# Reading a minibinder interface on a bacterial MazG protein

A histidine sits in a loop near the end of the target chain, a polar ring beside a largely hydrophobic stretch of helices. The target is a bacterial NTP pyrophosphohydrolase MazG putative catalytic core domain-containing protein, and the binder is an 86-residue miniprotein with three helices.

Target sequence: MKTKNKNSKNEINVVDEIMAEVTRATQKFPTWPDDPLHALAVIGEEFGELTKEALQLTYEPHKSSPEAMRKEAIQCAAMSLRFAMSLDRYKHRRCVQHSPTR

Starting binder: QELSREEFRAILRLSLKIMISALRDLIREARENGADEEEIEILERALRFAEASLDILENSGFLDDEEIFQLFNEIFEEVRAYAKRR

Computed backbone of the complex, before any changes:
């Protein structure tokens, strides 16, 4: 049991939670977009959910909590990691034009 | 409560740093691979918003919840609008 080190373990627990969320999200959605704009849109939706939770905490505090905001932030960090982990696999849209006779 | 806000801010800073680093690499790669101008422009806007957001977060010390809302609205409004249009 590790109850004695709770305070000194908070930073380690956050990293473990982020990695667990990466695993959970990957199990539920095993493919990450290979279109970088679609991947960026996924990131935007995650940060949008965080913004919505923060608004609820401010204006409807009975429907939210600091812990719920923390959970959404962990989801954003996890998706940011998935975005970065796919850097070598994105397929870019190329300009549609004929190659010159070069 | 205060601990949760400190953890929230640390997680947000980490997320922004990850995204800034990834976007810089992605933009470089996109240019090298001849990506069209729309892709590069959207990526560059996202990078600039993330950089500005991190600068605000680091220079304001401890943001309150309303400042965090404003930060998020500025950073990702255009990305969210793009996601809705697509």
């Amino acid at each position: 049991m590790k109850t004695k080190n709770k305070n000194s373990k908070n930073e380690i627990n956050v990293v473990d939670e982020i990695m667990a969320e990466v695993t959970r999200a990957t199990q539920k959605f095993p493919t990450w977009p290979d279109d970088p704009l679609h991947a960026l849109a996924v990131i935007g939706e995650e940060f949008g959910e965080l913004t919505k939770e923060a608004l609820q905490l401010t204006y409807e505090p009975h429907k939210s909590s600091p812990e719920a905001m923390r959970k959404e932030a962990i989801q954003c960090a996890a998706m940011s990691l998935r975005f970065a982990m796919s850097l070598d696999r994105y397929k870019h849209r190329r300009c549609v034009q004929h190659s010159p006779t070069r | 409560q205060e601990l949760s806000r400190e953890e929230f801010r640390a997680i947000l800073r980490l997320s922004l740093k990850i995204m800034i680093s990834a976007l810089r690499d992605l933009i470089r790669e996109a240019r090298e691979n001849g990506a069209d101008e729309e892709e590069i422009e959207i990526l560059e806007r996202a990078l600039r918003f993330a950089e500005a957001s991190l600068d605000i977060l680091e220079n304001s010390g401890f943001l309150d919840d309303e400042e965090i809302f404003q930060l998020f609205n500025e950073i990702f409004e255009e990305v969210r609008a793009y996601a809705k249009r697509r």

Every structure and outcome here comes from computation, with no affinity measured in an experiment.

That histidine is target His92. The binder's first helix runs from target Val14 and Ala73, past Phe83, to this loop. Its second helix meets target Leu37, and its third lies near target Gly44 and Leu50. Each step edits the incumbent, the best binder so far, and is compared with it.

## 1. A35D + F72S

What happens when a loop alanine becomes acidic and a third-helix phenylalanine becomes serine?

Result: Predicted affinity is far lower, and the starting design remains the incumbent. Binder Asp35 keeps alanine's contact with target His92, adding a hydrogen bond to it and a salt bridge to target Arg94. But Ser72 loses phenylalanine's packing against target Leu50, and several contacts around the target loop disappear, including a backbone hydrogen bond to Cys95. The new polar bonds apparently cannot offset these losses, though either edit could be responsible.

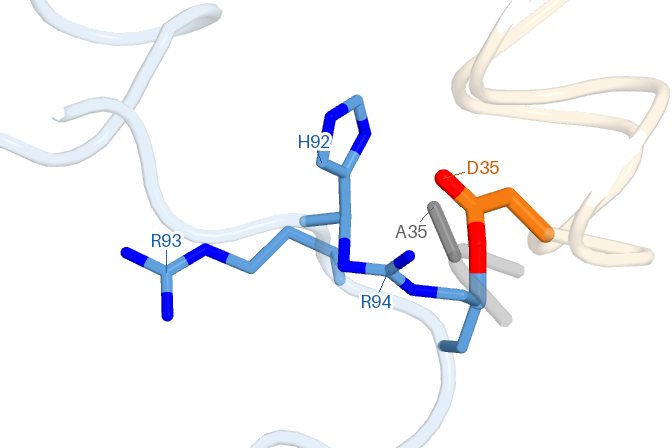
A35D is shown by target His92, Arg93 and Arg94, with the old side chain gray, the new one orange and target residues blue. Each close-up shows one of several predicted models, with close polar atoms joined by dashes; only those that persist from model to model count as bonds in the text.

## 2. D25E + A30I + A83S

How does the binder respond to two larger side chains in helix 1 and a hydroxyl in helix 3?

Result: The trio is expected to reduce affinity sharply and is dropped. In the incumbent, binder Ala30 rests on target His92, while Asp25 and Ala83 only graze target Leu87 and Ala41, respectively. The variant cannot be placed on the target with confidence. A branched isoleucine might crowd His92, but without reliable contacts that remains a guess.

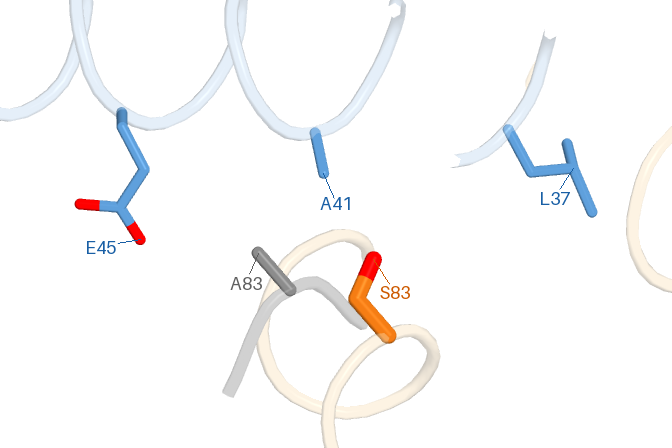
A83S is shown near target Leu37, Ala41 and Glu45, with the variant laid onto the earlier design's pose.

## 3. S4T + E39T + F72V

What do branched side chains bring to the opening loop, helix 2 and helix 3?

Result: Predicted affinity is lower, so the incumbent stays. Binder Thr4 gains a contact with target Pro66, and Val72 touches target Phe47 in place of Leu50. Glu39 packs against target Leu37 and His92 and hydrogen-bonds to His92 and the Arg93 backbone; the shorter Thr39 keeps only Leu37. Binder Leu26 and Ala35 also lose His92. A looser hold on that loop is a plausible cause, as is shrinking Phe72.

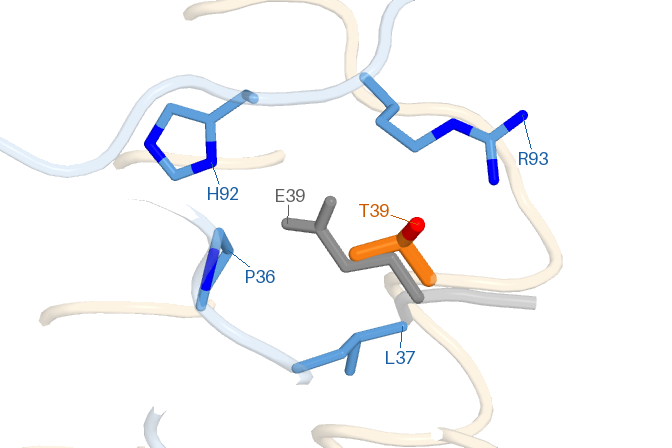
E39T is shown with target Pro36, Leu37, His92 and Arg93.

## 4. L3K + I18L

What follows from a lysine near the binder's start and a change of isomer in helix 1?

Result: These edits are expected to reduce affinity and are not kept. Binder position 3 has no stable target contact either way, and Leu18 meets target Ser80 and Leu81 just as isoleucine does. Binder Val79 gains target Ala41, while binder Arg86 comes near target Arg93. Those like charges may repel, but the contacts at the edited positions explain little.

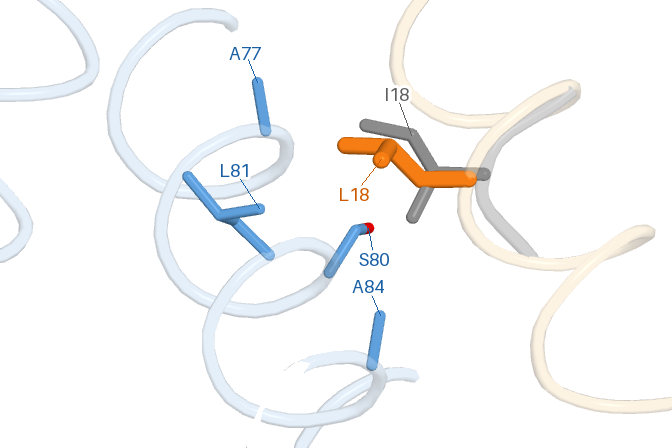
I18L is shown among target Ala77, Ser80, Leu81 and Ala84.

## 5. A10F + V79I

What does extra hydrophobic bulk in helices 1 and 3 do?

Result: Predicted affinity is higher, and this variant becomes the incumbent. Binder Ala10 makes no lasting contact, whereas Phe10 reaches target Glu11, Val14 and Val15. Position 79 shifts from target Gly44 to Leu40, and binder Phe76 now covers Gly44. Burying more nonpolar surface at two separate patches probably helps, although the credit cannot be divided.

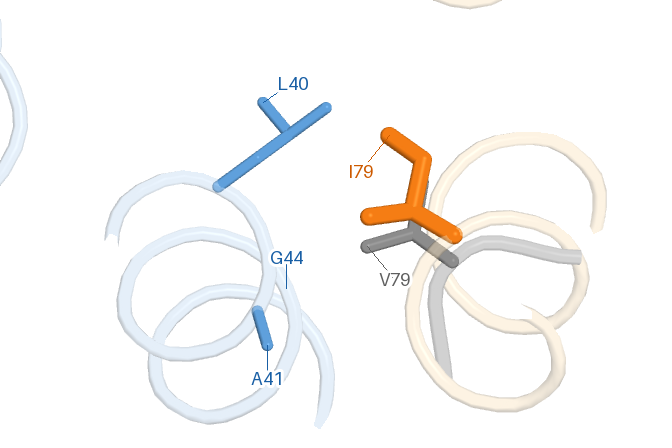
V79I is shown beside target Leu40, Ala41 and Gly44.

## 6. L14V + E32Q + E66A

What comes of trimming a helix 1 leucine and neutralizing two glutamates?

Result: Predicted affinity is about the same, and the incumbent stands. Binder position 14 only brushes target Ile18 before and after, and position 32 stays out of steady contact. Ala66 settles against target Thr58 and Tyr59, where glutamate merely grazes Tyr59. An added contact at the rim need not improve a design.

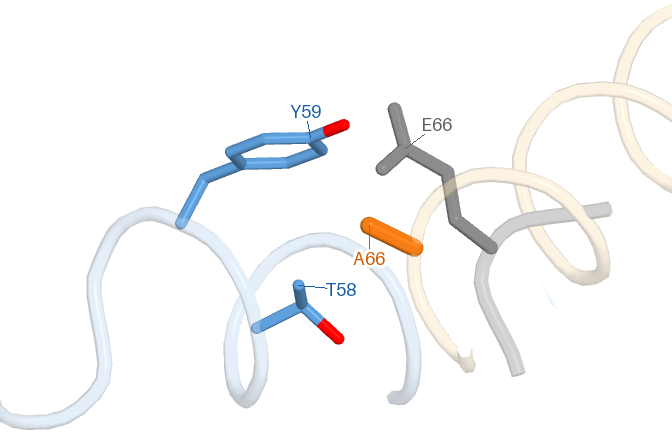
E66A is shown next to target Thr58 and Tyr59.

## 7. F10Y + A46H

How do a hydroxyl on the helix 1 ring and a histidine in helix 2 fare?

Result: The pair is expected to reduce affinity and is discarded. Binder Tyr10 retains phenylalanine's three partners, target Glu11, Val14 and Val15. His46 presses on target Leu40, which alanine scarcely reaches. The contacts show no obvious loss, so one possible explanation is the cost of taking polar groups out of water and setting them against hydrocarbon.

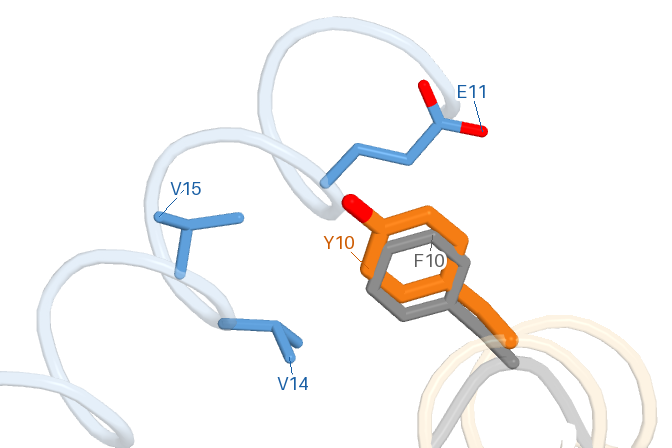
F10Y is shown against target Glu11, Val14 and Val15.

## 8. Q1S + E2A + E29Q

What happens when the first two residues shrink and a glutamate late in helix 1 becomes an amide?

Result: These edits are expected to enhance affinity, and all three enter the incumbent. Binder positions 1 and 2 have little or no target contact in either form. Glu29 only skims target His92, but Gln29 packs against it and hydrogen-bonds to both His92 and the backbone of target Leu87. An amide can donate a hydrogen bond to a backbone carbonyl, which a carboxylate cannot. That makes E29Q the likeliest contributor, though it is not tested alone.

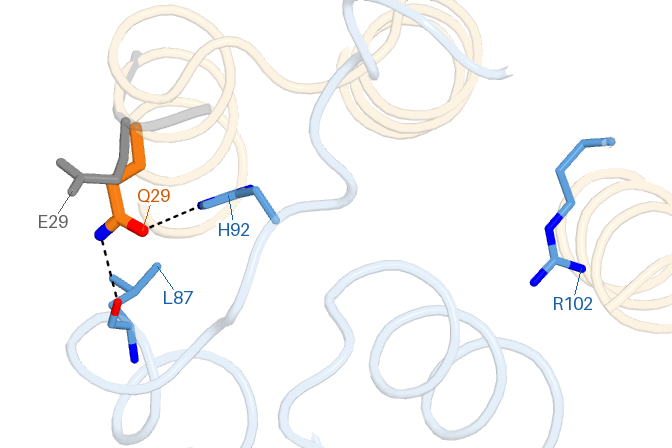
E29Q is shown with target Leu87, His92 and Arg102.

## 9. F10L + A22L

What if leucine replaces both a large and a small residue in helix 1?

Result: Predicted affinity falls steeply, and neither edit is retained. Binder Leu10 holds target Glu11 and Val14 but loses Val15. Leu22 touches target Phe83 and Ala84, as alanine does, while neighboring binder Leu23 loses Phe83. Position 10 may now be underfilled and position 22 overfilled, nudging the helices apart.

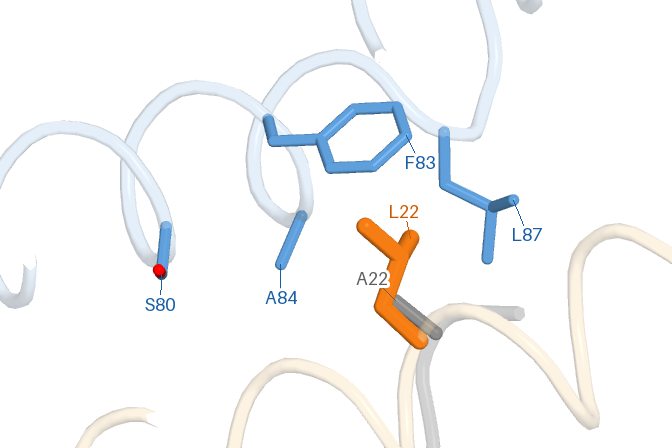
A22L is shown facing target Ser80, Phe83, Ala84 and Leu87.

## 10. E39L + Y82W

What is the effect of a leucine in helix 2 together with a larger ring in helix 3?

Result: A large drop in affinity is predicted, leaving the incumbent in place. Binder Leu39 keeps target Leu37 but cannot form glutamate's hydrogen bonds to target His92 and the Arg93 backbone. Trp82 also keeps Leu37 while losing tyrosine's contact with Arg93. As in step 3, binder Ala35 loses His92. The repetition suggests that Glu39 secures this loop, though both replacements come with other edits.

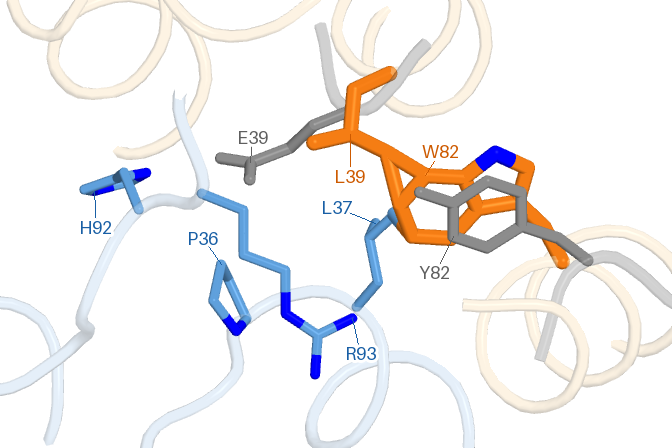
E39L + Y82W is shown around target Pro36, Leu37, His92 and Arg93.

## 11. I20V + Y82F

Does removing a methyl group in helix 1 and a hydroxyl in helix 3 matter?

Result: Affinity is expected to change little, so the incumbent remains. Binder position 20 makes no steady contact with either side chain. Phe82 stays on target Leu37 and exchanges Arg93 for Leu40. The tyrosine hydroxyl appears dispensable here.

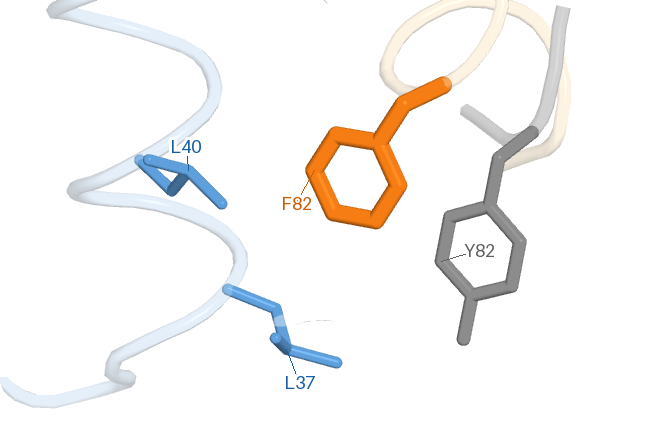
Y82F is shown by target Leu37 and Leu40, with the old binder laid onto the new pose.

## 12. M19I + E66V

How do branched hydrophobic residues in helices 1 and 3 compare with methionine and glutamate?

Result: Predicted affinity holds roughly level, and the edits are set aside. Binder Met19 touches target Ile43, Ser80 and Phe83; Ile19 keeps Ser80 and trades the others for Phe47. Val66 only brushes target Leu55 and Thr58, whereas glutamate rests against Leu55. The patch around position 19 seems to accept more than one hydrophobic shape.

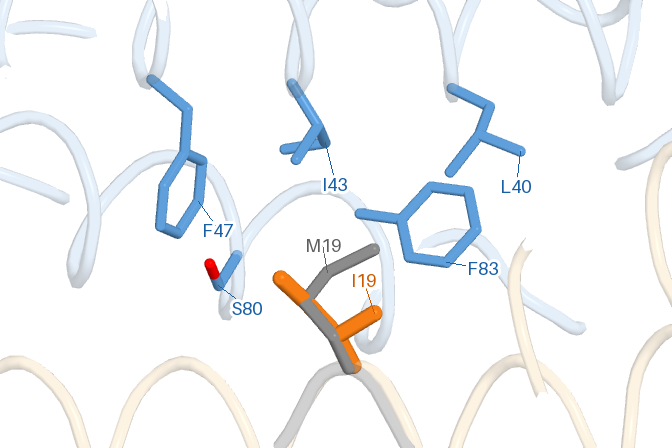
M19I is shown among target Leu40, Ile43, Phe47, Ser80 and Phe83.

## 13. F8M + Y82F

What changes when a helix 1 ring becomes a flexible chain and position 82 again loses its hydroxyl?

Result: There is little difference in predicted affinity, and the incumbent is unchanged. Binder Met8 keeps target Met69 and Ala73, swapping Leu50 for Arg70. This time Phe82 has no stable target contact. Position 8 apparently need not be aromatic, and the contacts at position 82 may count for little.

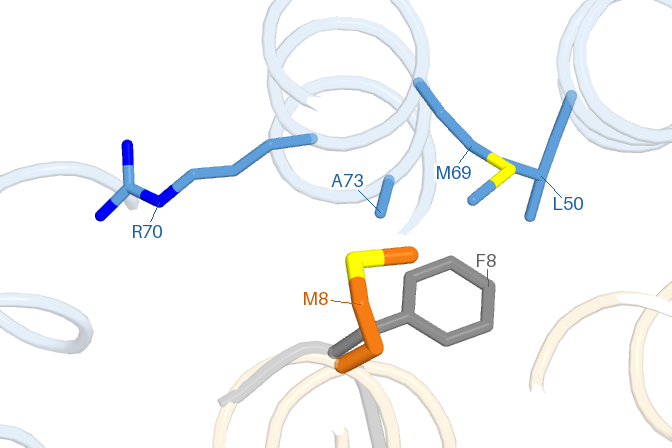
F8M is shown with target Leu50, Met69, Arg70 and Ala73.

## 14. F49K + F69L

What happens when phenylalanines in helices 2 and 3 give way to lysine and leucine?

Result: The pair is expected to enhance affinity and is carried forward as the incumbent. Binder position 49 has no steady target contact either way. Leu69 keeps target Leu50 and Thr51 but loses Ala54. Elsewhere, binder Leu23 gains target Leu40, Met19 loses target Ser80 and Phe83, and Glu39 stops packing on target His92 while keeping its hydrogen bond. These contacts do not explain the gain; a subtle reseating of the helices is one possibility.

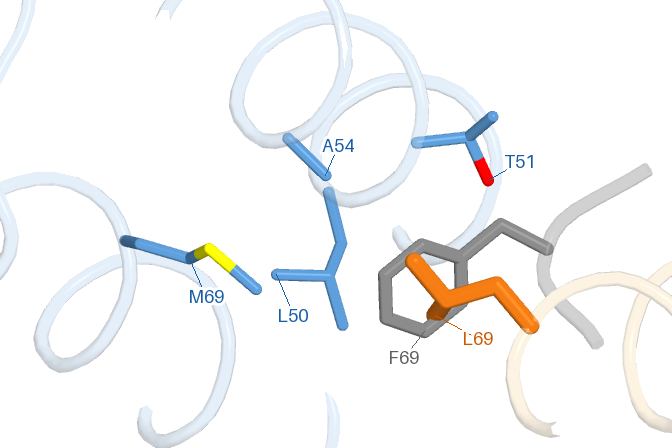
F69L is shown near target Leu50, Thr51, Ala54 and Met69.

## 15. I11V + L43Y

What comes of a smaller residue in helix 1 and a larger one in helix 2?

Result: Predicted affinity is essentially unchanged, and neither edit is adopted. Binder Val11 keeps target Ala73 but loses Val14 and Ile74. Tyr43 adds target Leu40 and a hydrogen bond to the backbone of target Leu37, which leucine only packs against. With contacts around target Phe83 also reshuffled, gains and losses may cancel.

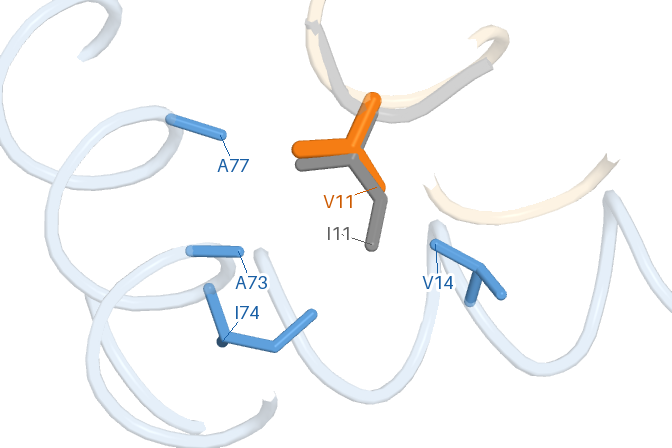
I11V is shown beside target Val14, Ala73, Ile74 and Ala77.

## 16. Q29R + Y82F

How does an arginine late in helix 1 fare alongside phenylalanine at position 82?

Result: Predicted affinity is lower, and the incumbent is retained. Binder Arg29 lies against target Leu87 and Asp88, giving up both of glutamine's hydrogen bonds and its packing on target His92. Position 82 touches target Leu37 either way. Because Y82F appears in two neutral steps, Q29R is the likelier cause, consistent with the reading of step 8.

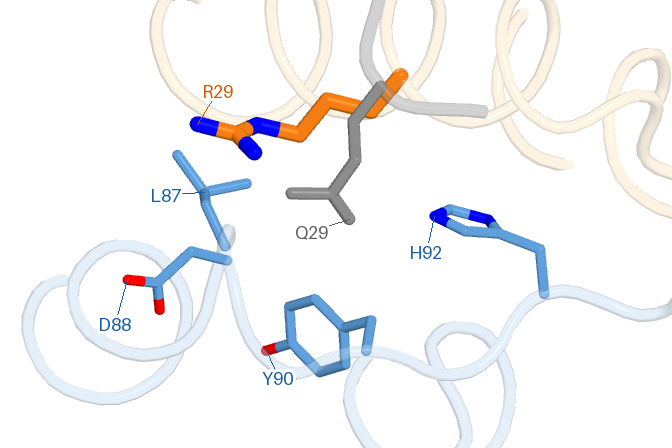
Q29R is shown with target Leu87, Asp88, Tyr90 and His92.

## What this target wants

The best design comes from step 14 and carries Q1S + E2A + A10F + E29Q + F49K + F69L + V79I. Its interface is modelled with confidence, and its predicted affinity is far higher than that of the starting binder.

Final binder: SALSREEFRFILRLSLKIMISALRDLIRQARENGADEEEIEILERALRKAEASLDILENSGFLDDEEILQLFNEIFEEIRAYAKRR

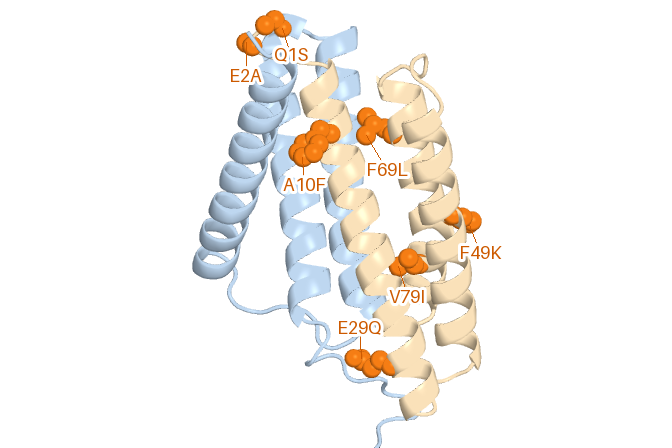
The whole final complex is shown with the target pale blue, the binder pale orange and side chains that differ from the start as orange spheres.

The predictions favor a long hydrophobic face with polar bonds at one end. On binder helix 1, Phe10 covers target Val14 and Val15, while Phe8, Ile11, Ile18, Met19, Leu23 and Leu26 follow the target from Met69 to Tyr90. Positions 8, 11 and 19 appear to tolerate other hydrophobic side chains. On binder helix 3, Leu69, Phe72, Phe76 and Ile79 cover the target from Thr51 back to Leu37.

At target His92, the predictions favor hydrogen bonds from binder Gln29 and Glu39, with small alanines nearby at positions 30 and 35. They argue against replacing those two polar partners, shrinking Phe10 or Phe72, enlarging Ala22 or Ala30, or adding polar groups against target Val14 and Leu40. Since every step combines edits, these preferences remain inferences, best supported where separate steps agree.